HIT domain-containing protein: nanobody design notes

The target is the HIT domain-containing protein, possibly one domain of it: MTTVFTRIINGELPGRFVYRDDEVVAFLTIEPLRYGHVLVVPVEEVDRWTDLSPALWARLNEVAQQVGVAVREAFGSARAGYIIAGFDVPHTHIHVFPTDRMSEYDFSRAMAMDATDPELMDDAANRIRAALGTDAEGRPQ
The starting binder is a nanobody, numbered, like the target, sequentially along the chain shown: EVQLVESGGGLVQAGESLRLSCAASGSIASFAVVGWYRQPPGKQREGVAAIFGEDIIDYAESVKGRFAISKANAKNTVYLQMNSLRPEDTAVYYCKVEGMVHSYWGQGTQVTVSS

Predicted complex (target, then binder):
Amino acid sequence: MTTVFTRIINGELPGRFVYRDDEVVAFLTIEPLRYGHVLVVPVEEVDRWTDLSPALWARLNEVAQQVGVAVREAFGSARAGYIIAGFDVPHTHIHVFPTDRMSEYDFSRAMAMDATDPELMDDAANRIRAALGTDAEGRPQ
Amino acid sequence: EVQLVESGGGLVQAGESLRLSCAASGSIASFAVVGWYRQPPGKQREGVAAIFGEDIIDYAESVKGRFAISKANAKNTVYLQMNSLRPEDTAVYYCKVEGMVHSYWGQGTQVTVSS
């Protein structure tokens, strides 16, 4: 069965994309640690990041670094967090999020989807796109 | 945190039907995916059926046309109707609800199909 991320990439489910090219996408998680929490995801459906080709792994991290710079800029945070966990969706994804303290590295504290404010989610996406220089679909200009 | 409890498993003859239920302790409407997985004896757990959002449904090829997944958001319950059961459908069946960050599994219910 296809993953939920593949459904989002294919446009079958909605997503707030901040970056998009033929190999890598980045979109907001619907269960953020904080507003501005992005998932950086390869288009290719590979469960474990250790099974990615070296070229795709490199490409994925180039985008993750750009997203990290953008979330720090957009949110004025002390750091950008970087986590690969991979137990929830069997499709490689890097969590990149603005963060100011170690206690924010705790998925049990993530906001539930129905606890997020859609206007703040839209604002977060727009601020990250502006920092990345991408359009409303996440495509580079 | 959401707890999931499956019910409806049991021992049946080939060709018979079972309906599995998965009761959630909280809202299932807030999850991007609800689904059923199974683990056959001595094999890895495999996907059976999933609902993405409200209306996109996917089935494993081995169960297409025989199984039907549904959900009732008002009851926080996911169902699996299993028709024309075969001995190879013997497995522990697990309910899963999946967000992008949080996923929850049930404890599983045994389905045994004798020839």
């Amino acid at each position: 069965m296809t993953t939920v991320f593949t459904r989002i990439i294919n446009g079958e489910l909605p997503g707030r994309f901040v970056y998009r090219d033929d190999e890598v996408v980045a979109f907001l998680t619907i269960e953020p640690l904080r507003y501005g929490h992005v998932l950086v995801v390869p288009v290719e459906e590979v469960d474990r990041w250790t099974d990615l080709s070296p070229a795709l792994w490199a490409r994925l991290n180039e985008v993750a670094q750009q997203v990290g710079v953008a979330v720090r800029e957009a949110f004025g945070s002390a750091r950008a967090g970087y986590i690969i966990a991979g137990f929830d969706v069997p499709h490689t994804h890097i969590h990149v999020f603005p963060t100011d303290r170690m206690s924010e590295y705790d998925f049990s504290r993530a906001m539930a989807m129905d606890a997020t404010d859609p206007e703040l989610m839209d604002d977060a996406a727009n601020r990250i796109r502006a920092a990345l220089g991408t359009d409303a679909e996440g495509r580079p200009q | 945190e959401v707890q999931l409890v499956e019910s409806g498993g049991g021992l049946v003859q080939a060709g018979e039907s079972l309906r599995l239920s998965c009761a959630a302790s909280g809202s299932i409407a807030s999850f991007a995916v609800v689904g059923w997985y199974r683990q056959p004896p001595g094999k890895q757990r495999e996907g059976v059926a999933a609902i993405f959002g409200e209306d996109i449904i996917d089935y494993a090829e081995s169960v297409k046309g025989r199984f039907a997944i549904s959900k009732a958001n008002a009851k926080n319950t996911v169902y699996l109707q299993m028709n024309s059961l075969r001995p190879e459908d013997t497995a522990v069946y697990y309910c899963k609800v999946e967000g992008m960050v949080h996923s929850y599994w049930g404890q599983g219910t045994q389905v045994t199909v004798s020839s």

Every structure and every verdict on binding below is computed; none of it comes from an experiment.

1. The first candidate carries two mutations in the nanobody's CDR2, I56T and D58E. In the starting design, I56 packs against the target's E12, while D58 packs on the target's M1 and forms a salt bridge with its R7. Predicted affinity is much lower, and the starting design remains the best design so far. The model finds no reliable placement for the variant, so there are no new contacts to read. Threonine is smaller and more polar than isoleucine, which may weaken the packing on E12, but the pair does not show which mutation is responsible.

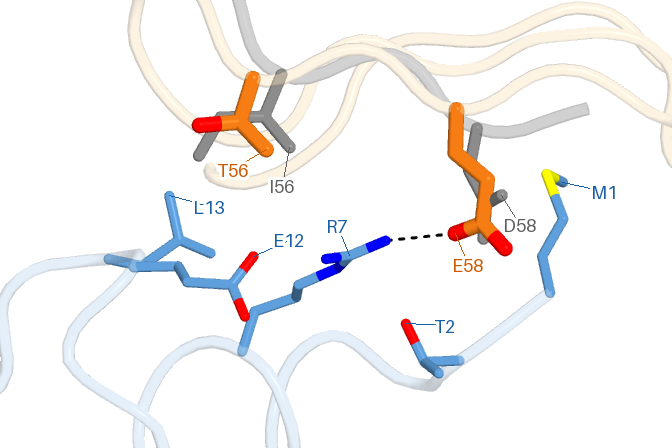
I56T and D58E near target residues M1, T2, R7, E12 and L13, with the old side chains gray, the new ones orange and the target's residues blue. Only one of the repeated predictions is pictured each time, with dashes for its possible hydrogen bonds; the text goes by what most predictions agree on, which may be fewer bonds.

2. The next candidate combines D58N in CDR2 with G99N in CDR3. D58 has the contacts just described, with M1 and R7 of the target; G99 makes only light contact with the target's E31 and V89. The pair is predicted to be very harmful, and the best design so far does not change. Again the model gives no trustworthy pose. Asparagine has no negative charge to pair with R7, a plausible reason for the loss, though G99N could also contribute.

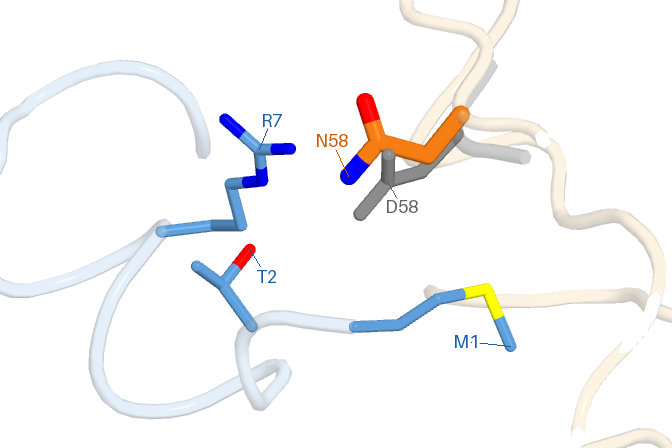
D58N beside target residues M1, T2 and R7.

3. E98R changes a CDR3 residue that packs against the target's V89. This candidate is a far poorer predicted binder, so E98 stays. No dependable interface is predicted for R98. The mutation reverses the charge and adds length, but the earlier contact with V89 does not explain why the effect is so large.

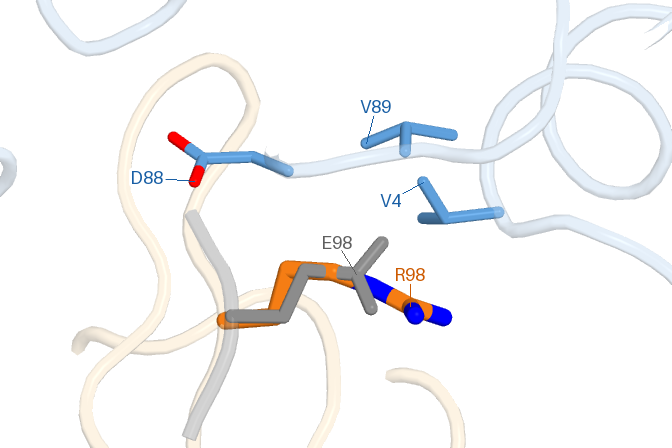
E98R near target residues V4, D88 and V89.

4. The same CDR3 position is tested with proline, E98P, again replacing a glutamate that packs on the target's V89. The variant is expected to be a much weaker binder, and the best design so far is still the starting one. The model does not settle on a confident arrangement. Proline makes the backbone more rigid, which may not suit the loop at this point; that remains an inference, since no new contacts can be compared.

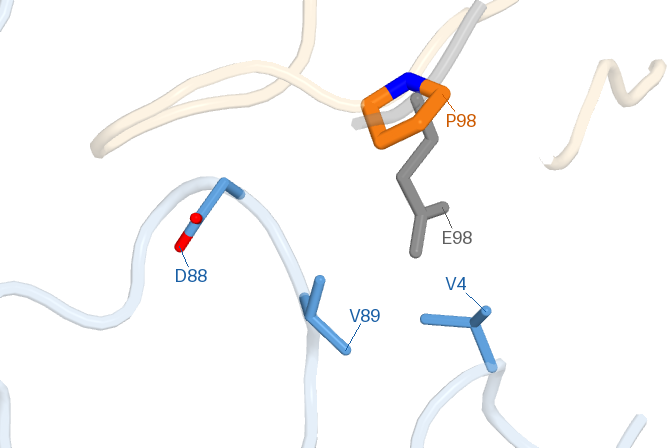
E98P laid onto the earlier design's pose, near target residues V4, D88 and V89.

5. F52L alters a CDR2 phenylalanine that packs against V4, R7 and L13 of the target. The mutation is expected to reduce affinity strongly, and F52 is kept. With L52, the model no longer predicts a convincing interface. Leucine is also nonpolar, so greasiness alone does not seem to be enough here; the likely loss is the size and flat aromatic face of phenylalanine.

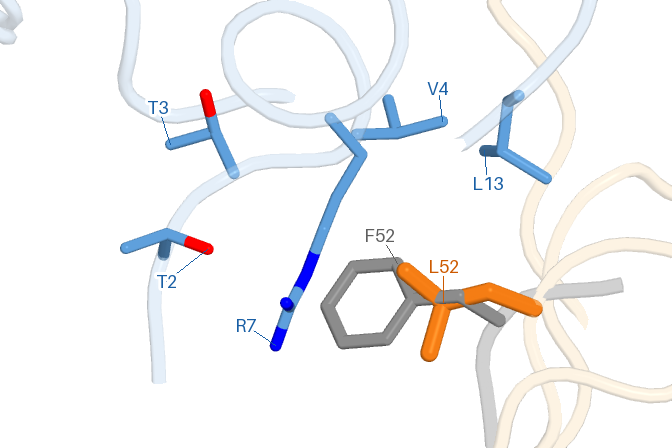
F52L near target residues T2, T3, V4, R7 and L13.

6. Two CDR3 mutations come together here, E98Q and H102R. E98 packs on the target's V89. H102 makes a backbone hydrogen bond to E31, and its side chain hydrogen-bonds to the backbone of F107. Predicted affinity is higher, and both mutations are carried forward in the best design so far. Q98 now has only light contact with V4, D88 and V89. The R102 side chain hydrogen-bonds to the backbone of both F107 and A110 and packs on A110. Arginine's longer reach may help, but the two mutations are not separated, so neither can be given the credit.

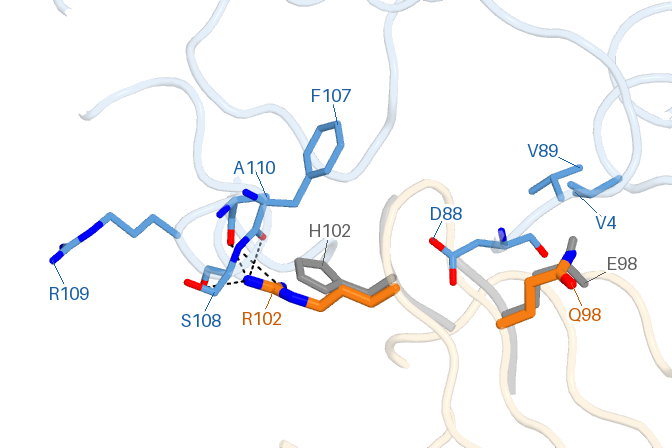
E98Q and H102R near target residues V4, D88, V89, F107, S108, R109 and A110.

7. With Q98 kept, R102W replaces the arginine that hydrogen-bonds to the backbone of the target's F107 and A110 and packs on A110. The candidate is a poorer predicted binder, so R102 stays in the best design so far. W102 keeps a side-chain hydrogen bond to the backbone of F107 and packs on F107 and S108, but its contacts with A110 are gone. The large aromatic ring probably does not make up for the second polar contact that arginine provides.

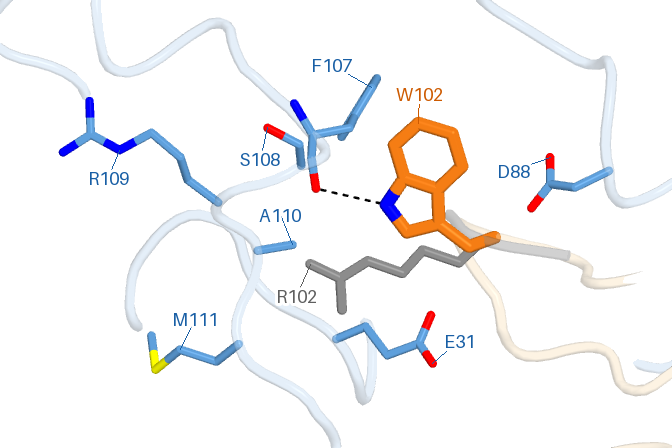
R102W near target residues E31, D88, F107, S108, R109, A110 and M111.

8. G99P swaps a CDR3 glycine that only lightly contacts the target's E31 and V89. The mutation is expected to enhance affinity greatly, and P99 joins the best design so far. It packs on E31 and M113 of the target. Elsewhere in the binder, S30 and F31 of CDR1 now pack on M113 and V101 packs on F5, while S30 loses a hydrogen bond to D114, M100 its packing on F5 and V101 its packing on E31. Proline offers nonpolar surface that glycine lacks, and its rigidity may also help hold the loop.

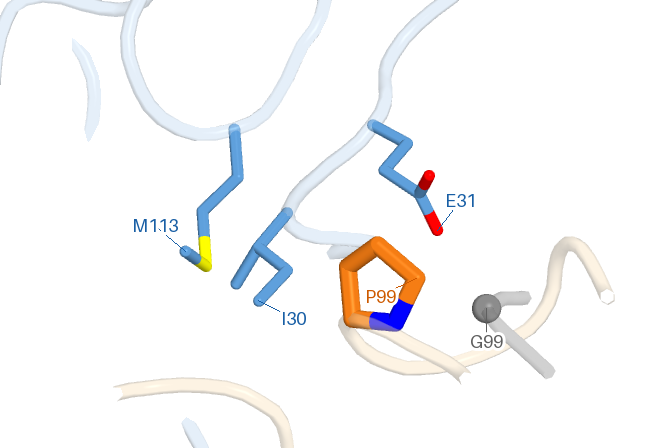
G99P near target residues I30, E31 and M113.

9. V101Y enlarges a CDR3 side chain that packs on the target's F5, at a position whose backbone also hydrogen-bonds to E31. Predicted affinity is much lower, and V101 is retained. Y101 reaches F5, T29, L39 and H95, yet its backbone hydrogen bond to E31 is lost, along with R102's backbone bond to the same residue, S30's packing on M113 and F52's packing on L13. Tyrosine's bulk is probably too much here, since the extra contacts come with losses across the interface.

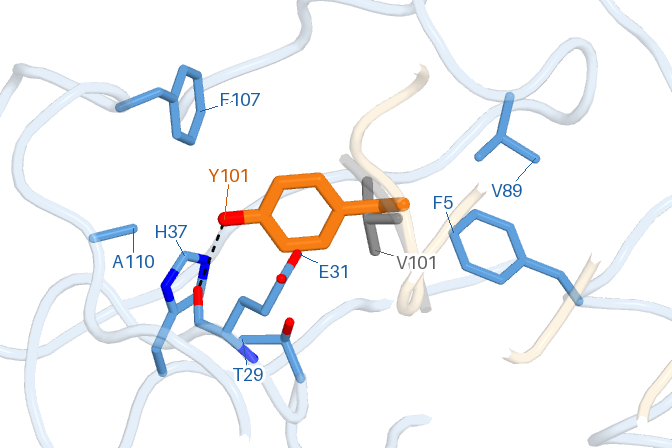
V101Y near target residues F5, T29, E31, H37, V89, F107 and A110.

10. This candidate pairs I56M in CDR2 with M100K in CDR3. I56 packs on the target's E12, and M100 packs among I8, F27, T29 and I30. The combination is predicted to be very harmful, leaving the best design so far as it was. No firm pose emerges for the variant. Placing lysine's positive charge among largely nonpolar target residues is a likely problem, but I56M was not tested separately and may share the blame.

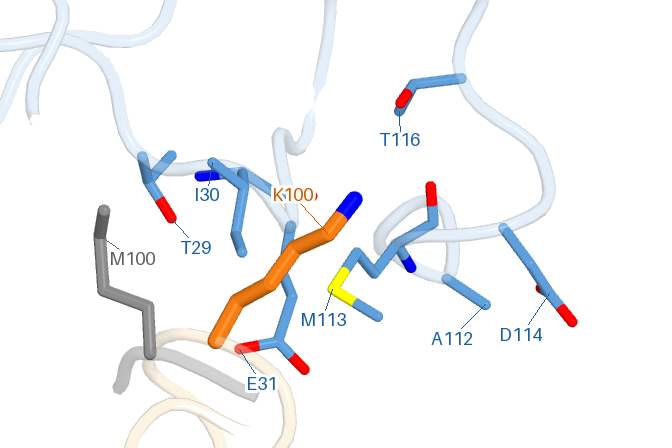
M100K laid onto the earlier design's pose, near target residues T29, I30, E31, A112, M113, D114 and T116.

11. D58E returns, this time without I56T and on a binder that already has Q98, P99 and R102. Here D58 packs on the target's M1, hydrogen-bonds to the backbone of T2 and forms a salt bridge with R7. The variant is expected to be a stronger binder, and E58 becomes part of the best design so far. E58 keeps all three of those interactions, and adds packing on T2 and a further hydrogen bond to that residue. F52 also gains packing on T2, while A50 loses its packing on M1. Glutamate has the same charge as aspartate on a longer side chain, which probably lets it engage T2 without giving up R7.

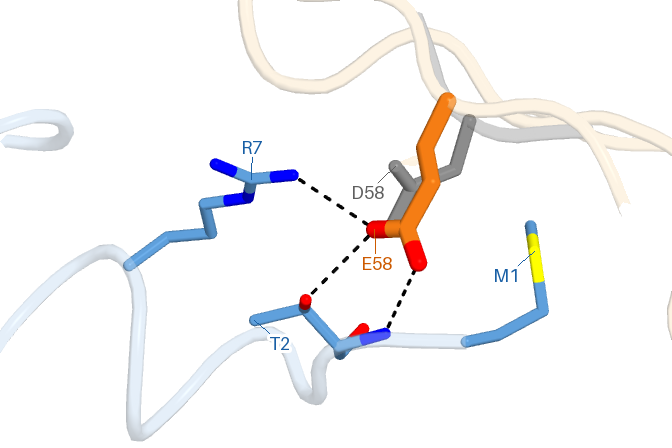
D58E near target residues M1, T2 and R7.

12. A50P changes a CDR2 alanine that has only slight contact with the target's M1. This is predicted to be harmful, and A50 remains. P50 actually packs more fully on M1, so the listed contacts do not account for the result. Proline's effect on the backbone is one possible cause.

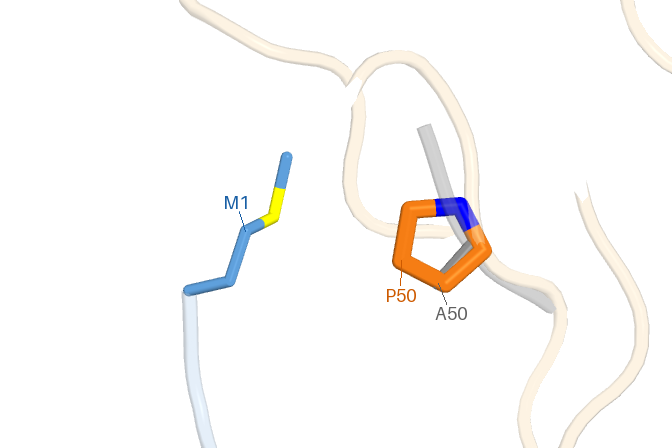
A50P beside target residue M1.

13. E58S shortens the CDR2 glutamate that packs on the target's M1 and T2, hydrogen-bonds to T2 and forms the salt bridge with R7. The candidate is a far poorer predicted binder, so E58 stays. S58 only grazes M1 and R7, and F52 loses its packing on T2. Serine is short and uncharged, so it cannot replace the salt bridge.

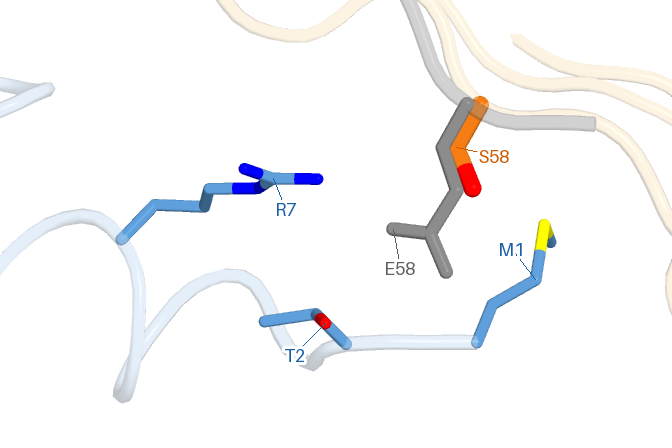
E58S near target residues M1, T2 and R7.

14. V101N puts a polar side chain where V101 packs on the target's F5, with a backbone hydrogen bond to E31. The mutation is predicted to be harmless, with affinity about the same, and the best design so far keeps V101. N101 packs on F5 and L39 and hydrogen-bonds to T29. Contacts with E31 are rearranged: the backbone bonds from positions 100 and 101 disappear, while R102 packs on E31 and Y104 hydrogen-bonds to it. These gains and losses may roughly cancel.

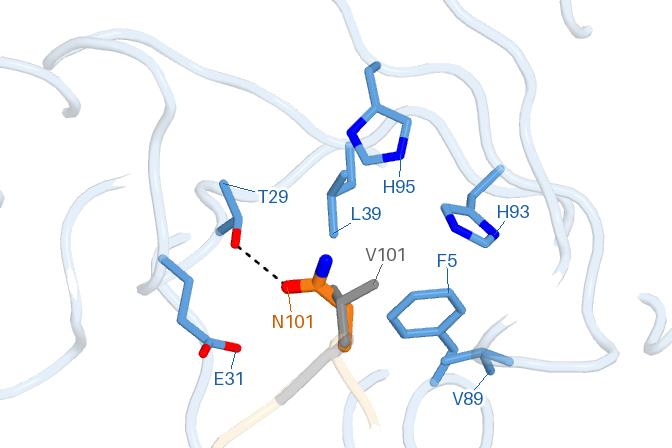
V101N near target residues F5, T29, E31, L39, V89, H93 and H95.

15. E58L tests a nonpolar side chain in place of the glutamate that contacts M1, T2 and R7 of the target. It is expected to reduce affinity sharply, and E58 is kept. L58 makes only faint contact with R7; F52 loses its packing on T2, and M100 its backbone hydrogen bond to E31. Leucine has reasonable size but no charge to pair with arginine, the likely reason it fails.

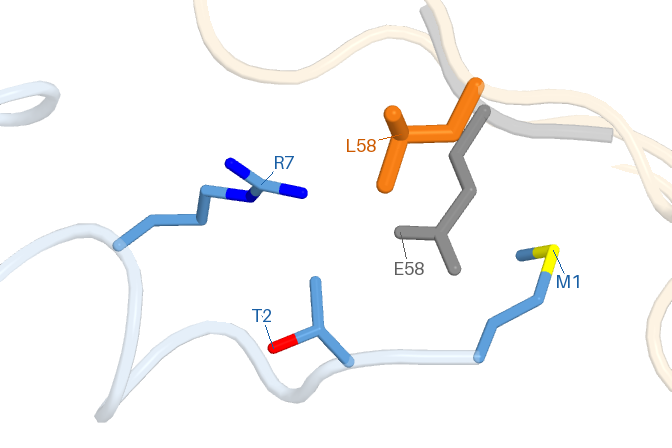
E58L near target residues M1, T2 and R7.

The overall best design is therefore the one from candidate 11, with D58E, E98Q, G99P and H102R relative to the start, and its predicted affinity is far higher: EVQLVESGGGLVQAGESLRLSCAASGSIASFAVVGWYRQPPGKQREGVAAIFGEDIIEYAESVKGRFAISKANAKNTVYLQMNSLRPEDTAVYYCKVQPMVRSYWGQGTQVTVSS

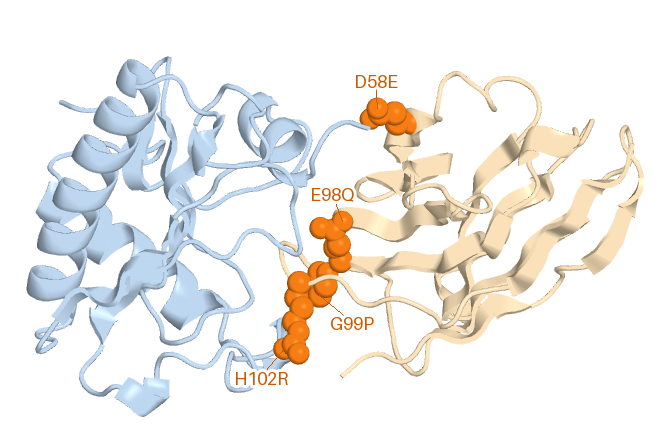
The whole final complex, with the target pale blue, the binder pale orange and the side chains that differ from the start shown as orange spheres.

What the predictions favor on this target is a negatively charged side chain at position 58, facing R7. Glutamate does better than aspartate in the later background, while serine and leucine both fail. Position 52 calls for phenylalanine rather than leucine, and position 50 for alanine rather than proline.

In CDR3, proline at 99 gives a large gain beside E31 and M113. At 102, arginine is favored over tryptophan, though its advantage over histidine was seen only together with E98Q. Position 98 tolerates glutamine in that pair, but not arginine or proline in the starting design. Position 101 accepts valine or asparagine and should not be given tyrosine's bulk. M100 sits among mostly nonpolar residues, so a nonpolar side chain looks sensible and a charged one risky, although lysine was tried only alongside I56M. Isoleucine at 56 is the safe choice, since both replacements failed, but each came with another mutation.